# Minibinder swaps against a glycoside hydrolase family 19 domain

The target is the glycoside hydrolase family 19 catalytic domain-containing protein from Nonlabens agnitus.

Target sequence: MESLARSQGITLTKEQKDNLALIIAANNKHNPKDNGSQLAYIIATAWHESKLMPVREGTRSSPLTDAQARAYVNRQGYDYARVLNGHVYYGRGFVQLTWLENYIKMGLRLGYDLENNPDLAMNPKIAAEILVVGMLEGIFTGKKLGNYVGNYDYNDFYQARRVVNHLDRASLIQDYTIEIINGSMAA

Starting binder sequence: RRRIRLVASESDDDDAALEERLVAEGIAEGDGDMSPAEKRRYVRRFIRARRFLREHGHKGLVERLLR

Here is the predicted structure of the unmutated complex.
Amino acid sequence: MESLARSQGITLTKEQKDNLALIIAANNKHNPKDNGSQLAYIIATAWHESKLMPVREGTRSSPLTDAQARAYVNRQGYDYARVLNGHVYYGRGFVQLTWLENYIKMGLRLGYDLENNPDLAMNPKIAAEILVVGMLEGIFTGKKLGNYVGNYDYNDFYQARRVVNHLDRASLIQDYTIEIINGSMAA
Amino acid sequence: RRRIRLVASESDDDDAALEERLVAEGIAEGDGDMSPAEKRRYVRRFIRARRFLREHGHKGLVERLLR
Repeated sequence: MESLARSQGITLTKEQKDNLALIIAANNKHNPKDNGSQLAYIIATAWHESKLMPVREGTRSSPLTDAQARAYVNRQGYDYARVLNGHVYYGRGFVQLTWLENYIKMGLRLGYDLENNPDLAMNPKIAAEILVVGMLEGIFTGKKLGNYVGNYDYNDFYQARRVVNHLDRASLIQDYTIEIINGSMAA
Repeated sequence: RRRIRLVASESDDDDAALEERLVAEGIAEGDGDMSPAEKRRYVRRFIRARRFLREHGHKGLVERLLR
């Protein structure tokens, strides 16, 4: 992981290393038969989406408040920017969990009241479970990670992007996955 | 836009044969700018990653990640 970060001019912080460990722990808990290829792709996704930081949508160099994140998504014109139940269900966490429906589904699956407490999706341990379980079970797009990666037929890191989004940046996340597995000098 | 789709299975147990297959088949679309040498280097990196996981598994990956 350090080699990938260094290739982008980044030195991992203690917080990012602690978050990496939480993602590994969540994968061990929910995905005990993984040969490592699914873990590598999950980490590559979290690196792409949030640089291993469980942040609010629109976060750049400094953490946003809820009000700032709401202002950001309103400026973008996103449909999920509307207020529902006193909350806005913009992107939160490692995977940028978005939409009221997905907050409800993940909350029910994991046993958290994310509908009424959406900021729990930024708690590092909960954010790691959302990332891992959501990708394994196809909660984000209906596409399960095991249909593309690590279940003994093939490792299609390109098409695995469909688990969380369309194919935007699919080649980039494939590259990240390969670099995460190889490491820099150990390759 | 570069679209290299690298696909392998459990039955791909000969890395030299896999390399030739992926070089021949690994481009989905829109990869006209990658030279043959660049493409082969990319395929070899994928094969090295796959070999590492087959030999060392999840435990080996975790050790590498936490190093």

All structures and binding changes described here are computed, and none has been checked by measurement.

## L61P and R64N

Where L61P and R64N are made, the binder's predicted affinity falls sharply. In the starting binder's third helix, L61 rests against target G36, L39, A40 and I181, while R64 hydrogen-bonds to the target backbone at I181 and N182. The mutant has no reliable docked structure. Proline probably disrupts the helix, though the swaps are not tested separately. The starting sequence remains the working design.

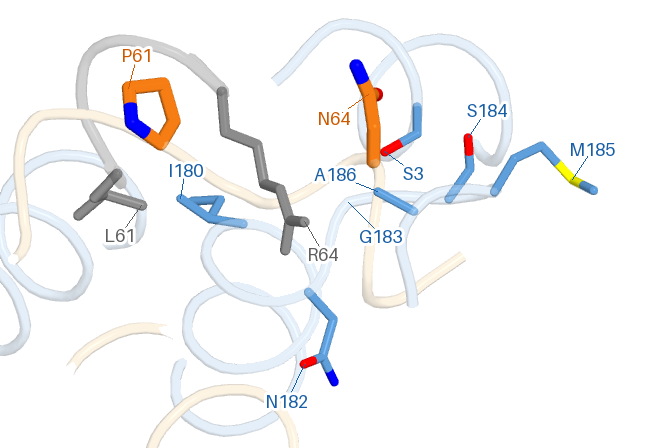
L61P and R64N laid onto the earlier pose near target I180, N182 and G183, with old side chains gray, new ones orange and target residues blue. Here and below, any dashes link polar atoms that lie close in one sampled model; the text goes by what most predictions agree on, which may be fewer bonds.

## R1L, L6I and L65F

If R1L, L6I and L65F are made, binding is likely to be much poorer. In the binder's opening loop, position 1 makes no lasting contact and position 6 only grazes the target. In the third helix, F65 keeps leucine's contacts with target I24 and I43 and adds I180. However, binder F46, F52 and L61 lose target F157, I181 and L39, respectively. The larger ring may unsettle the surrounding packing. The swaps are dropped.

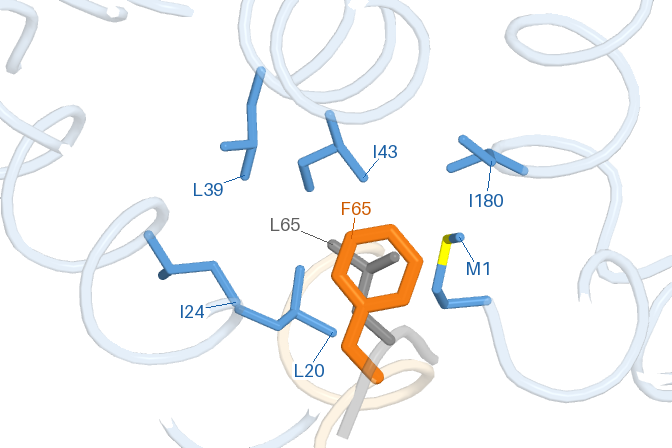
L65F with target I24, I43 and I180.

## E10A and R41E

The mutant carrying E10A and R41E shows a predicted affinity gain. Binder loop residue E10 lies at the edge of target D153, so alanine may relieve repulsion between two acids. It lightly brushes target Y152 and D153, and binder Y42 gains a contact with target I178. Position 41, in the second helix, has no stable contact before or after, and its contribution is unclear. Both swaps enter the working design.

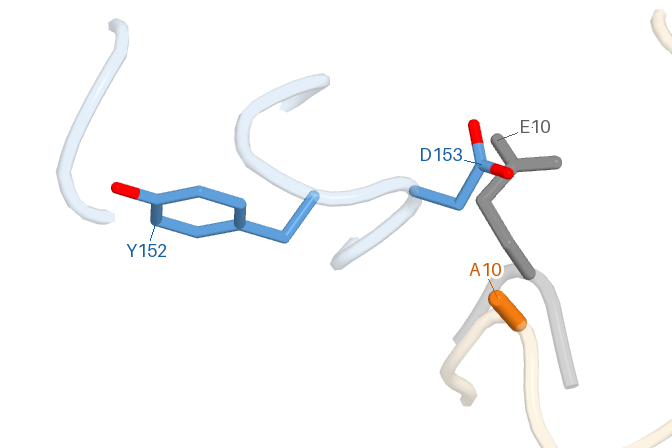
E10A beside target Y152 and D153.

## S9R and H58L

With S9R and H58L, the binder is predicted to bind more tightly than the working design. In the third helix, L58 gives up histidine's hydrogen bond to target N28 but keeps the backbone bond to N35 and contacts with D34 and G36. It also reaches target L39, suggesting that nonpolar packing suits this spot. Loop position 9 only skims target D153 and Y154 with either residue. Both swaps are carried forward.

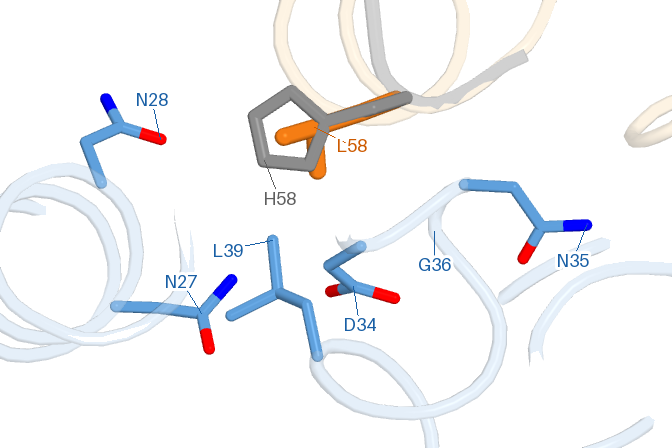
H58L among target N28, D34, N35, G36 and L39.

## R9V and V62P

Introduced together, R9V and V62P severely impair predicted binding. Binder R9 is peripheral, whereas V62 sits in the third helix against target I24. No dependable pose emerges for the mutant. Proline cannot donate a helical backbone hydrogen bond, making it the likelier cause. Neither swap is kept.

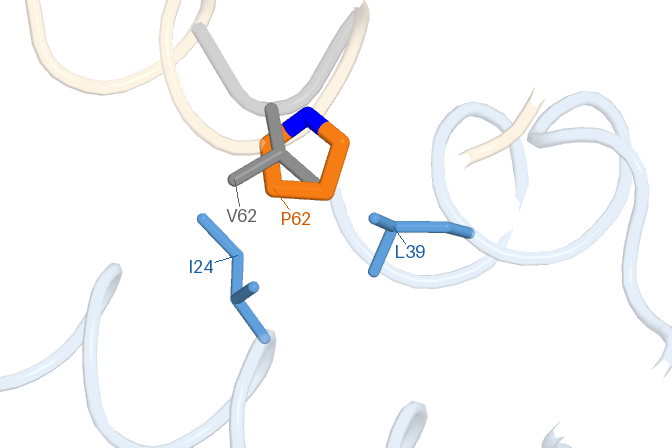
V62P near target I24 and L39.

## L6M and L61I

With L6M and L61I, predicted binding suffers badly. Binder position 6 loses its backbone hydrogen bond to target Q174. I61 touches target G36 and I181 but gives up leucine's contacts with L39 and A40. Isoleucine branches closer to the backbone and may fit this patch poorly despite being equally nonpolar. Binder A8 also loses its backbone bond to target N155, and new contacts with target M1 evidently do not compensate. The working design stands.

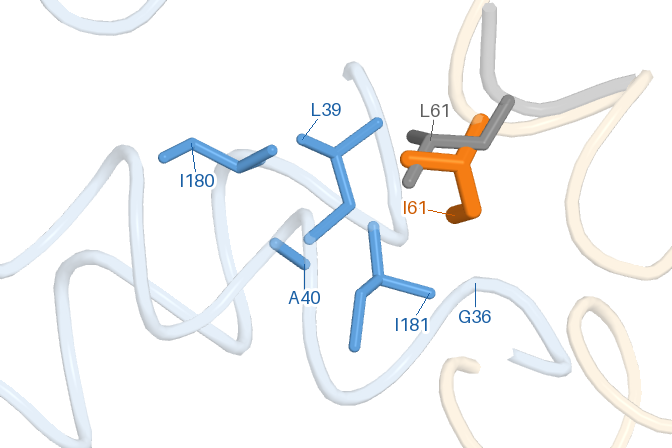
L61I with target G36, L39, A40 and I181.

## V7L and R54K

Where V7L and R54K are made, predicted affinity slips. Binder loop residue V7 lies against target Y154 and D156, while leucine retains only D156. In the second helix, K54 makes firmer contact with target Y152 than arginine does. Elsewhere, binder R2 loses its salt bridge to target D175, and A8 its backbone bond to target N155. The longer side chain at position 7 may displace the loop. The pair is set aside.

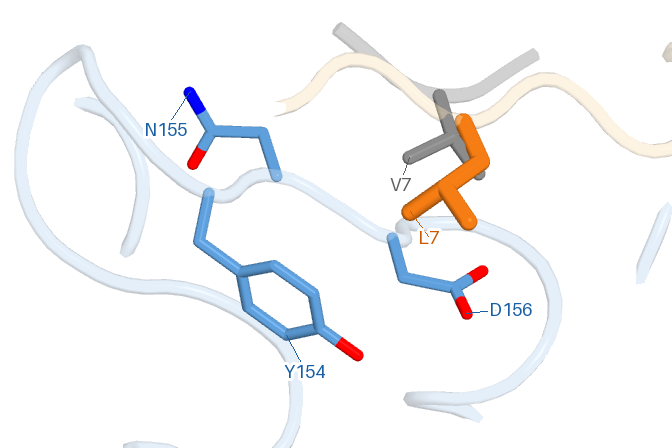
V7L beside target Y154, N155 and D156.

## R3E and R9S

If R3E and R9S are made, binding is likely to be comparable. Both loop positions make only glancing contact before and after, position 3 near target S171 and position 9 near D153 and Y154. Binder R2 loses its bonds to target S171 and D175 without evident cost. Tolerance of serine at position 9 hints that H58L supplied the earlier gain, though R3E complicates the comparison. The working design is unchanged.

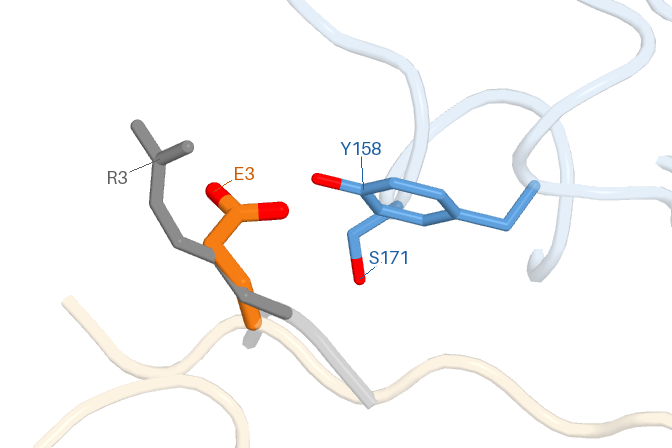
R3E near target Y158 and S171.

## L6P, I27A and R64Q

The mutant carrying L6P, I27A and R64Q gains predicted affinity. P6 loses the backbone bond to target Q174, Q64 gives up arginine's contacts with target I181, N182 and G183, and position 27 in the first helix remains without a stable contact. Meanwhile, binder R3 settles against target S171 and takes over the salt bridge to D175 from R2. Proline may stiffen the loop in a useful shape, but the contacts do not clearly explain the gain. All three swaps join the working design.

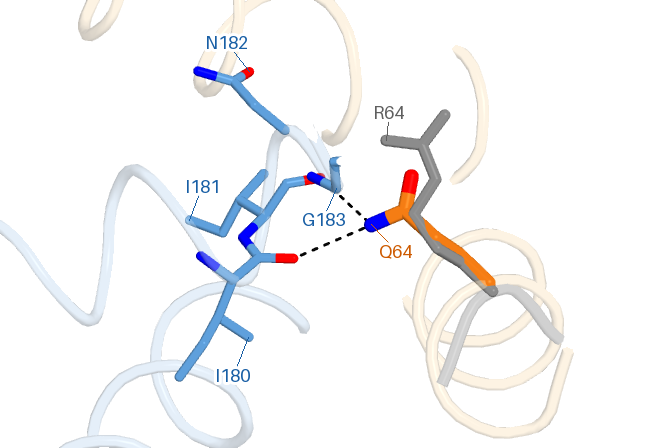
R64Q near target I181, N182 and G183.

## R5E and F52M

With R5E and F52M, the binder is predicted to bind far more loosely than the working design. Binder R5 forms a salt bridge with target D156 and leans on Y158. Glutamate loses both, plausibly because the acidic D156 repels it. In the second helix, M52 contacts target M185 in place of phenylalanine's partner, I181. The pose shifts, and binder R3 loses contacts with target S171 and D175, although binder R45 and R50 find new salt bridges. The swaps are discarded.

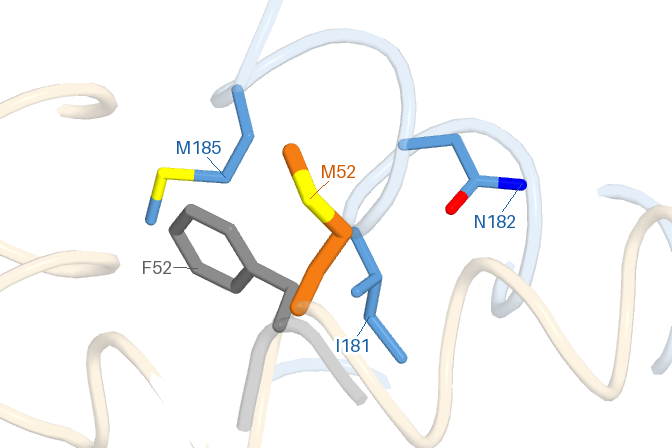
F52M with target I181, N182 and M185.

## R48P and A49E

Introducing R48P and A49E greatly impairs predicted binding. In the binder's second helix, R48 lies against target N182, while A49 touches I181 and hydrogen-bonds to N182 through its backbone. The mutant cannot be placed with confidence. Proline may break the helix, and glutamate would push bulk and charge against a nonpolar surface, so either could be responsible. Neither is retained.

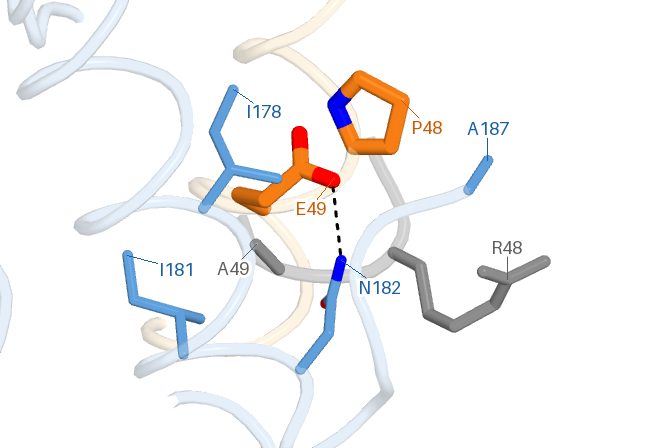
R48P and A49E near target I178, I181 and N182.

## R3I, V62A and Q64R

With R3I, V62A and Q64R, predicted binding suffers. Binder I3 touches target Y158 but loses arginine's backbone bond to S171 and salt bridge to D175. A62 only brushes target I24, probably because it is too short to replace valine. R64 hydrogen-bonds to the target backbone at S184 and M185, but binder A10 loses its backbone bond to target D153, and R50 and R54 lose their packing against target Y152. The working design stays as it is.

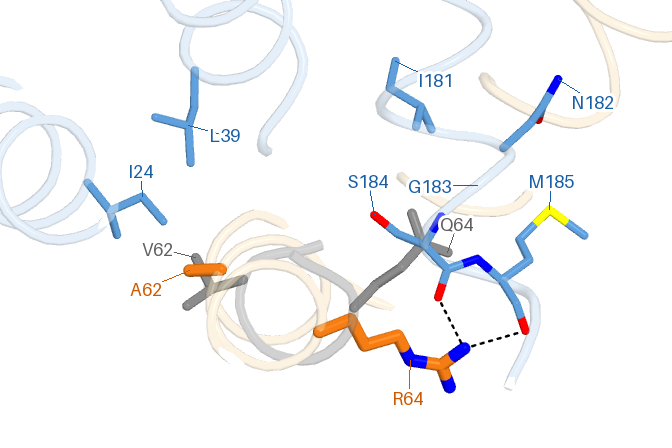
V62A and Q64R with target I24, L39, S184 and M185.

## A8S and Q64K

Where A8S and Q64K are made, predicted affinity declines. Binder loop position 8 remains marginal, with serine grazing only target Y154. K64 adds a hydrogen bond to the backbone of target I181 and a contact with S184. Binder R3 loses contacts with target S171 and D175 as R2 takes them up. The contacts offer no clear cause, but added bonds at position 64 again accompany no predicted benefit. Both swaps are dropped.

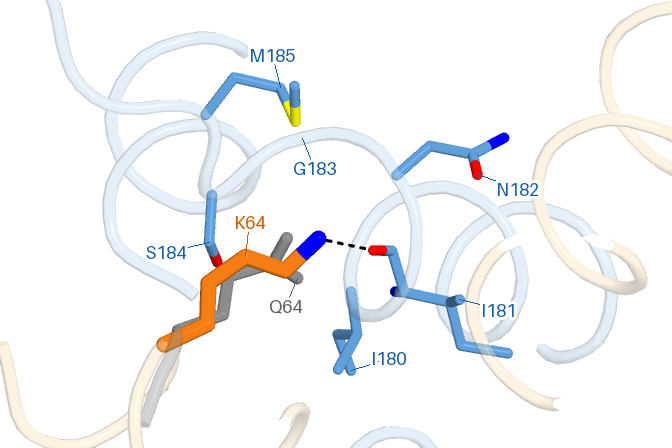
Q64K near target I181, N182 and S184.

## R3H, V7Q and A49F

If R3H, V7Q and A49F are made, binding is likely to be far poorer. Binder H3 replaces the salt bridge to target D175 with a hydrogen bond, and Q7 bonds to target D156 but loses Y154. F49 reaches target A40, F157, T177, I178 and I181, yet its backbone bond to N182 disappears, as does that of binder R45. The salt bridge from binder R5 to target D156 also breaks. The ring may wedge the helices apart where alanine allows a close approach. None of the swaps is kept.

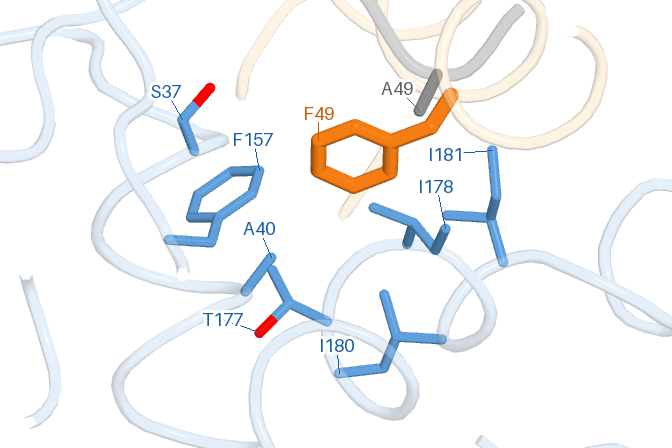
A49F among target A40, F157, T177, I178 and I181.

## R1L and L65W

The mutant carrying R1L and L65W shows a large predicted affinity loss. Binder R1 only skims target S171, whereas L65 nestles against target I24 and I43. No trustworthy pose is found. As with phenylalanine, an aromatic ring may be too bulky here, although both mutants also carry R1L. The working design is retained.

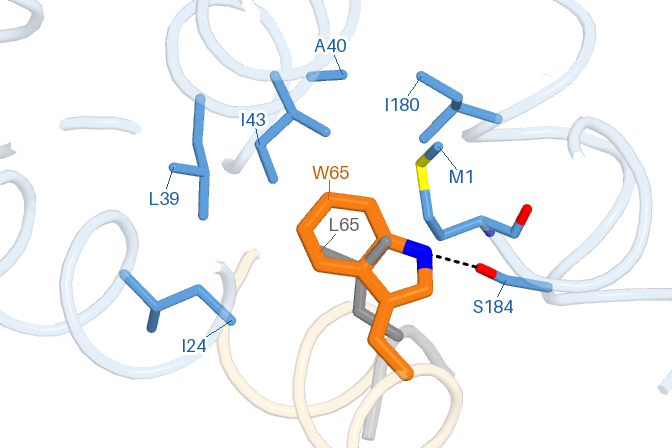
L65W with target I24, L39, I43 and I180.

## R1N, R45N and R48N

With R1N, R45N and R48N, the binder is predicted to bind much more loosely than the working design. Binder R1 is peripheral, but R45 and R48 both engage target N182, through a backbone bond and packing, respectively. The mutant has no convincing docked arrangement. Asparagine is shorter and favors helices less than arginine, so it may weaken the second helix, and the binder also loses positive charge beside an acidic surface. These swaps are not adopted.

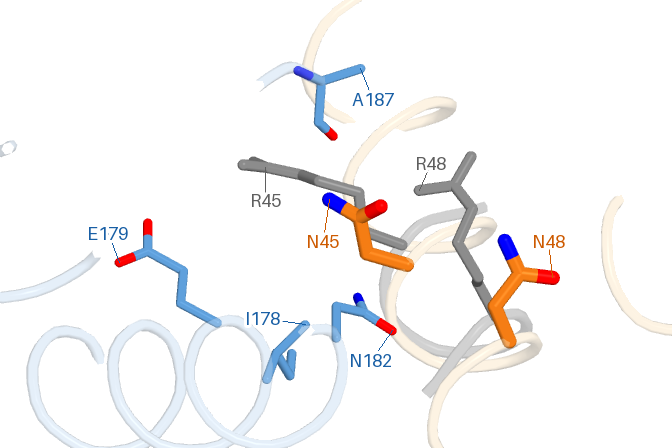
R45N and R48N laid onto the earlier pose near target I178, E179 and N182.

## The resulting design

The best design carries L6P, S9R, E10A, I27A, R41E, H58L and R64Q. It is predicted to bind far better than the starting sequence, with a confidently modelled interface.

Final binder sequence: RRRIRPVARASDDDDAALEERLVAEGAAEGDGDMSPAEKREYVRRFIRARRFLREHGLKGLVEQLLR

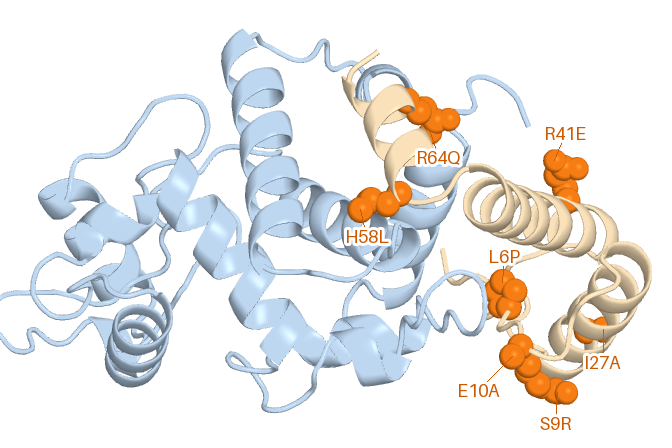
The final complex, with the target pale blue, the binder pale orange and side chains that differ from the start as orange spheres.

## What the target wants from a binder

The predictions favor a loop and two intact helices at the interface, although every mutant combines swaps, so single-position preferences are inferences. In the binder's loop, they favor arginine at position 5 for target D156, compact V7 against target Y154, and uncharged alanine at position 10 beside target D153. R3 is useful when it reaches target D175, but appears replaceable when it does not.

In the second helix, Y42 hydrogen-bonds to target Q174 and D175, while F46, F52 and L53 cover the target's nonpolar patch around F157, I178 and I181. The predictions favor a small residue at position 49 and arginines at 45 and 48 beside target N182. In the third helix, they favor leucines at 58, 61 and 65 and valine at 62, facing target I24, G36, L39 and I43. Position 64 needs no target contact.

The predictions argue against proline within either contacting helix, aromatic bulk at 49 or 65, isoleucine at 61 and an acid facing target D156. Extra contacts from one side chain count for little when the rest of the interface loosens to accommodate it.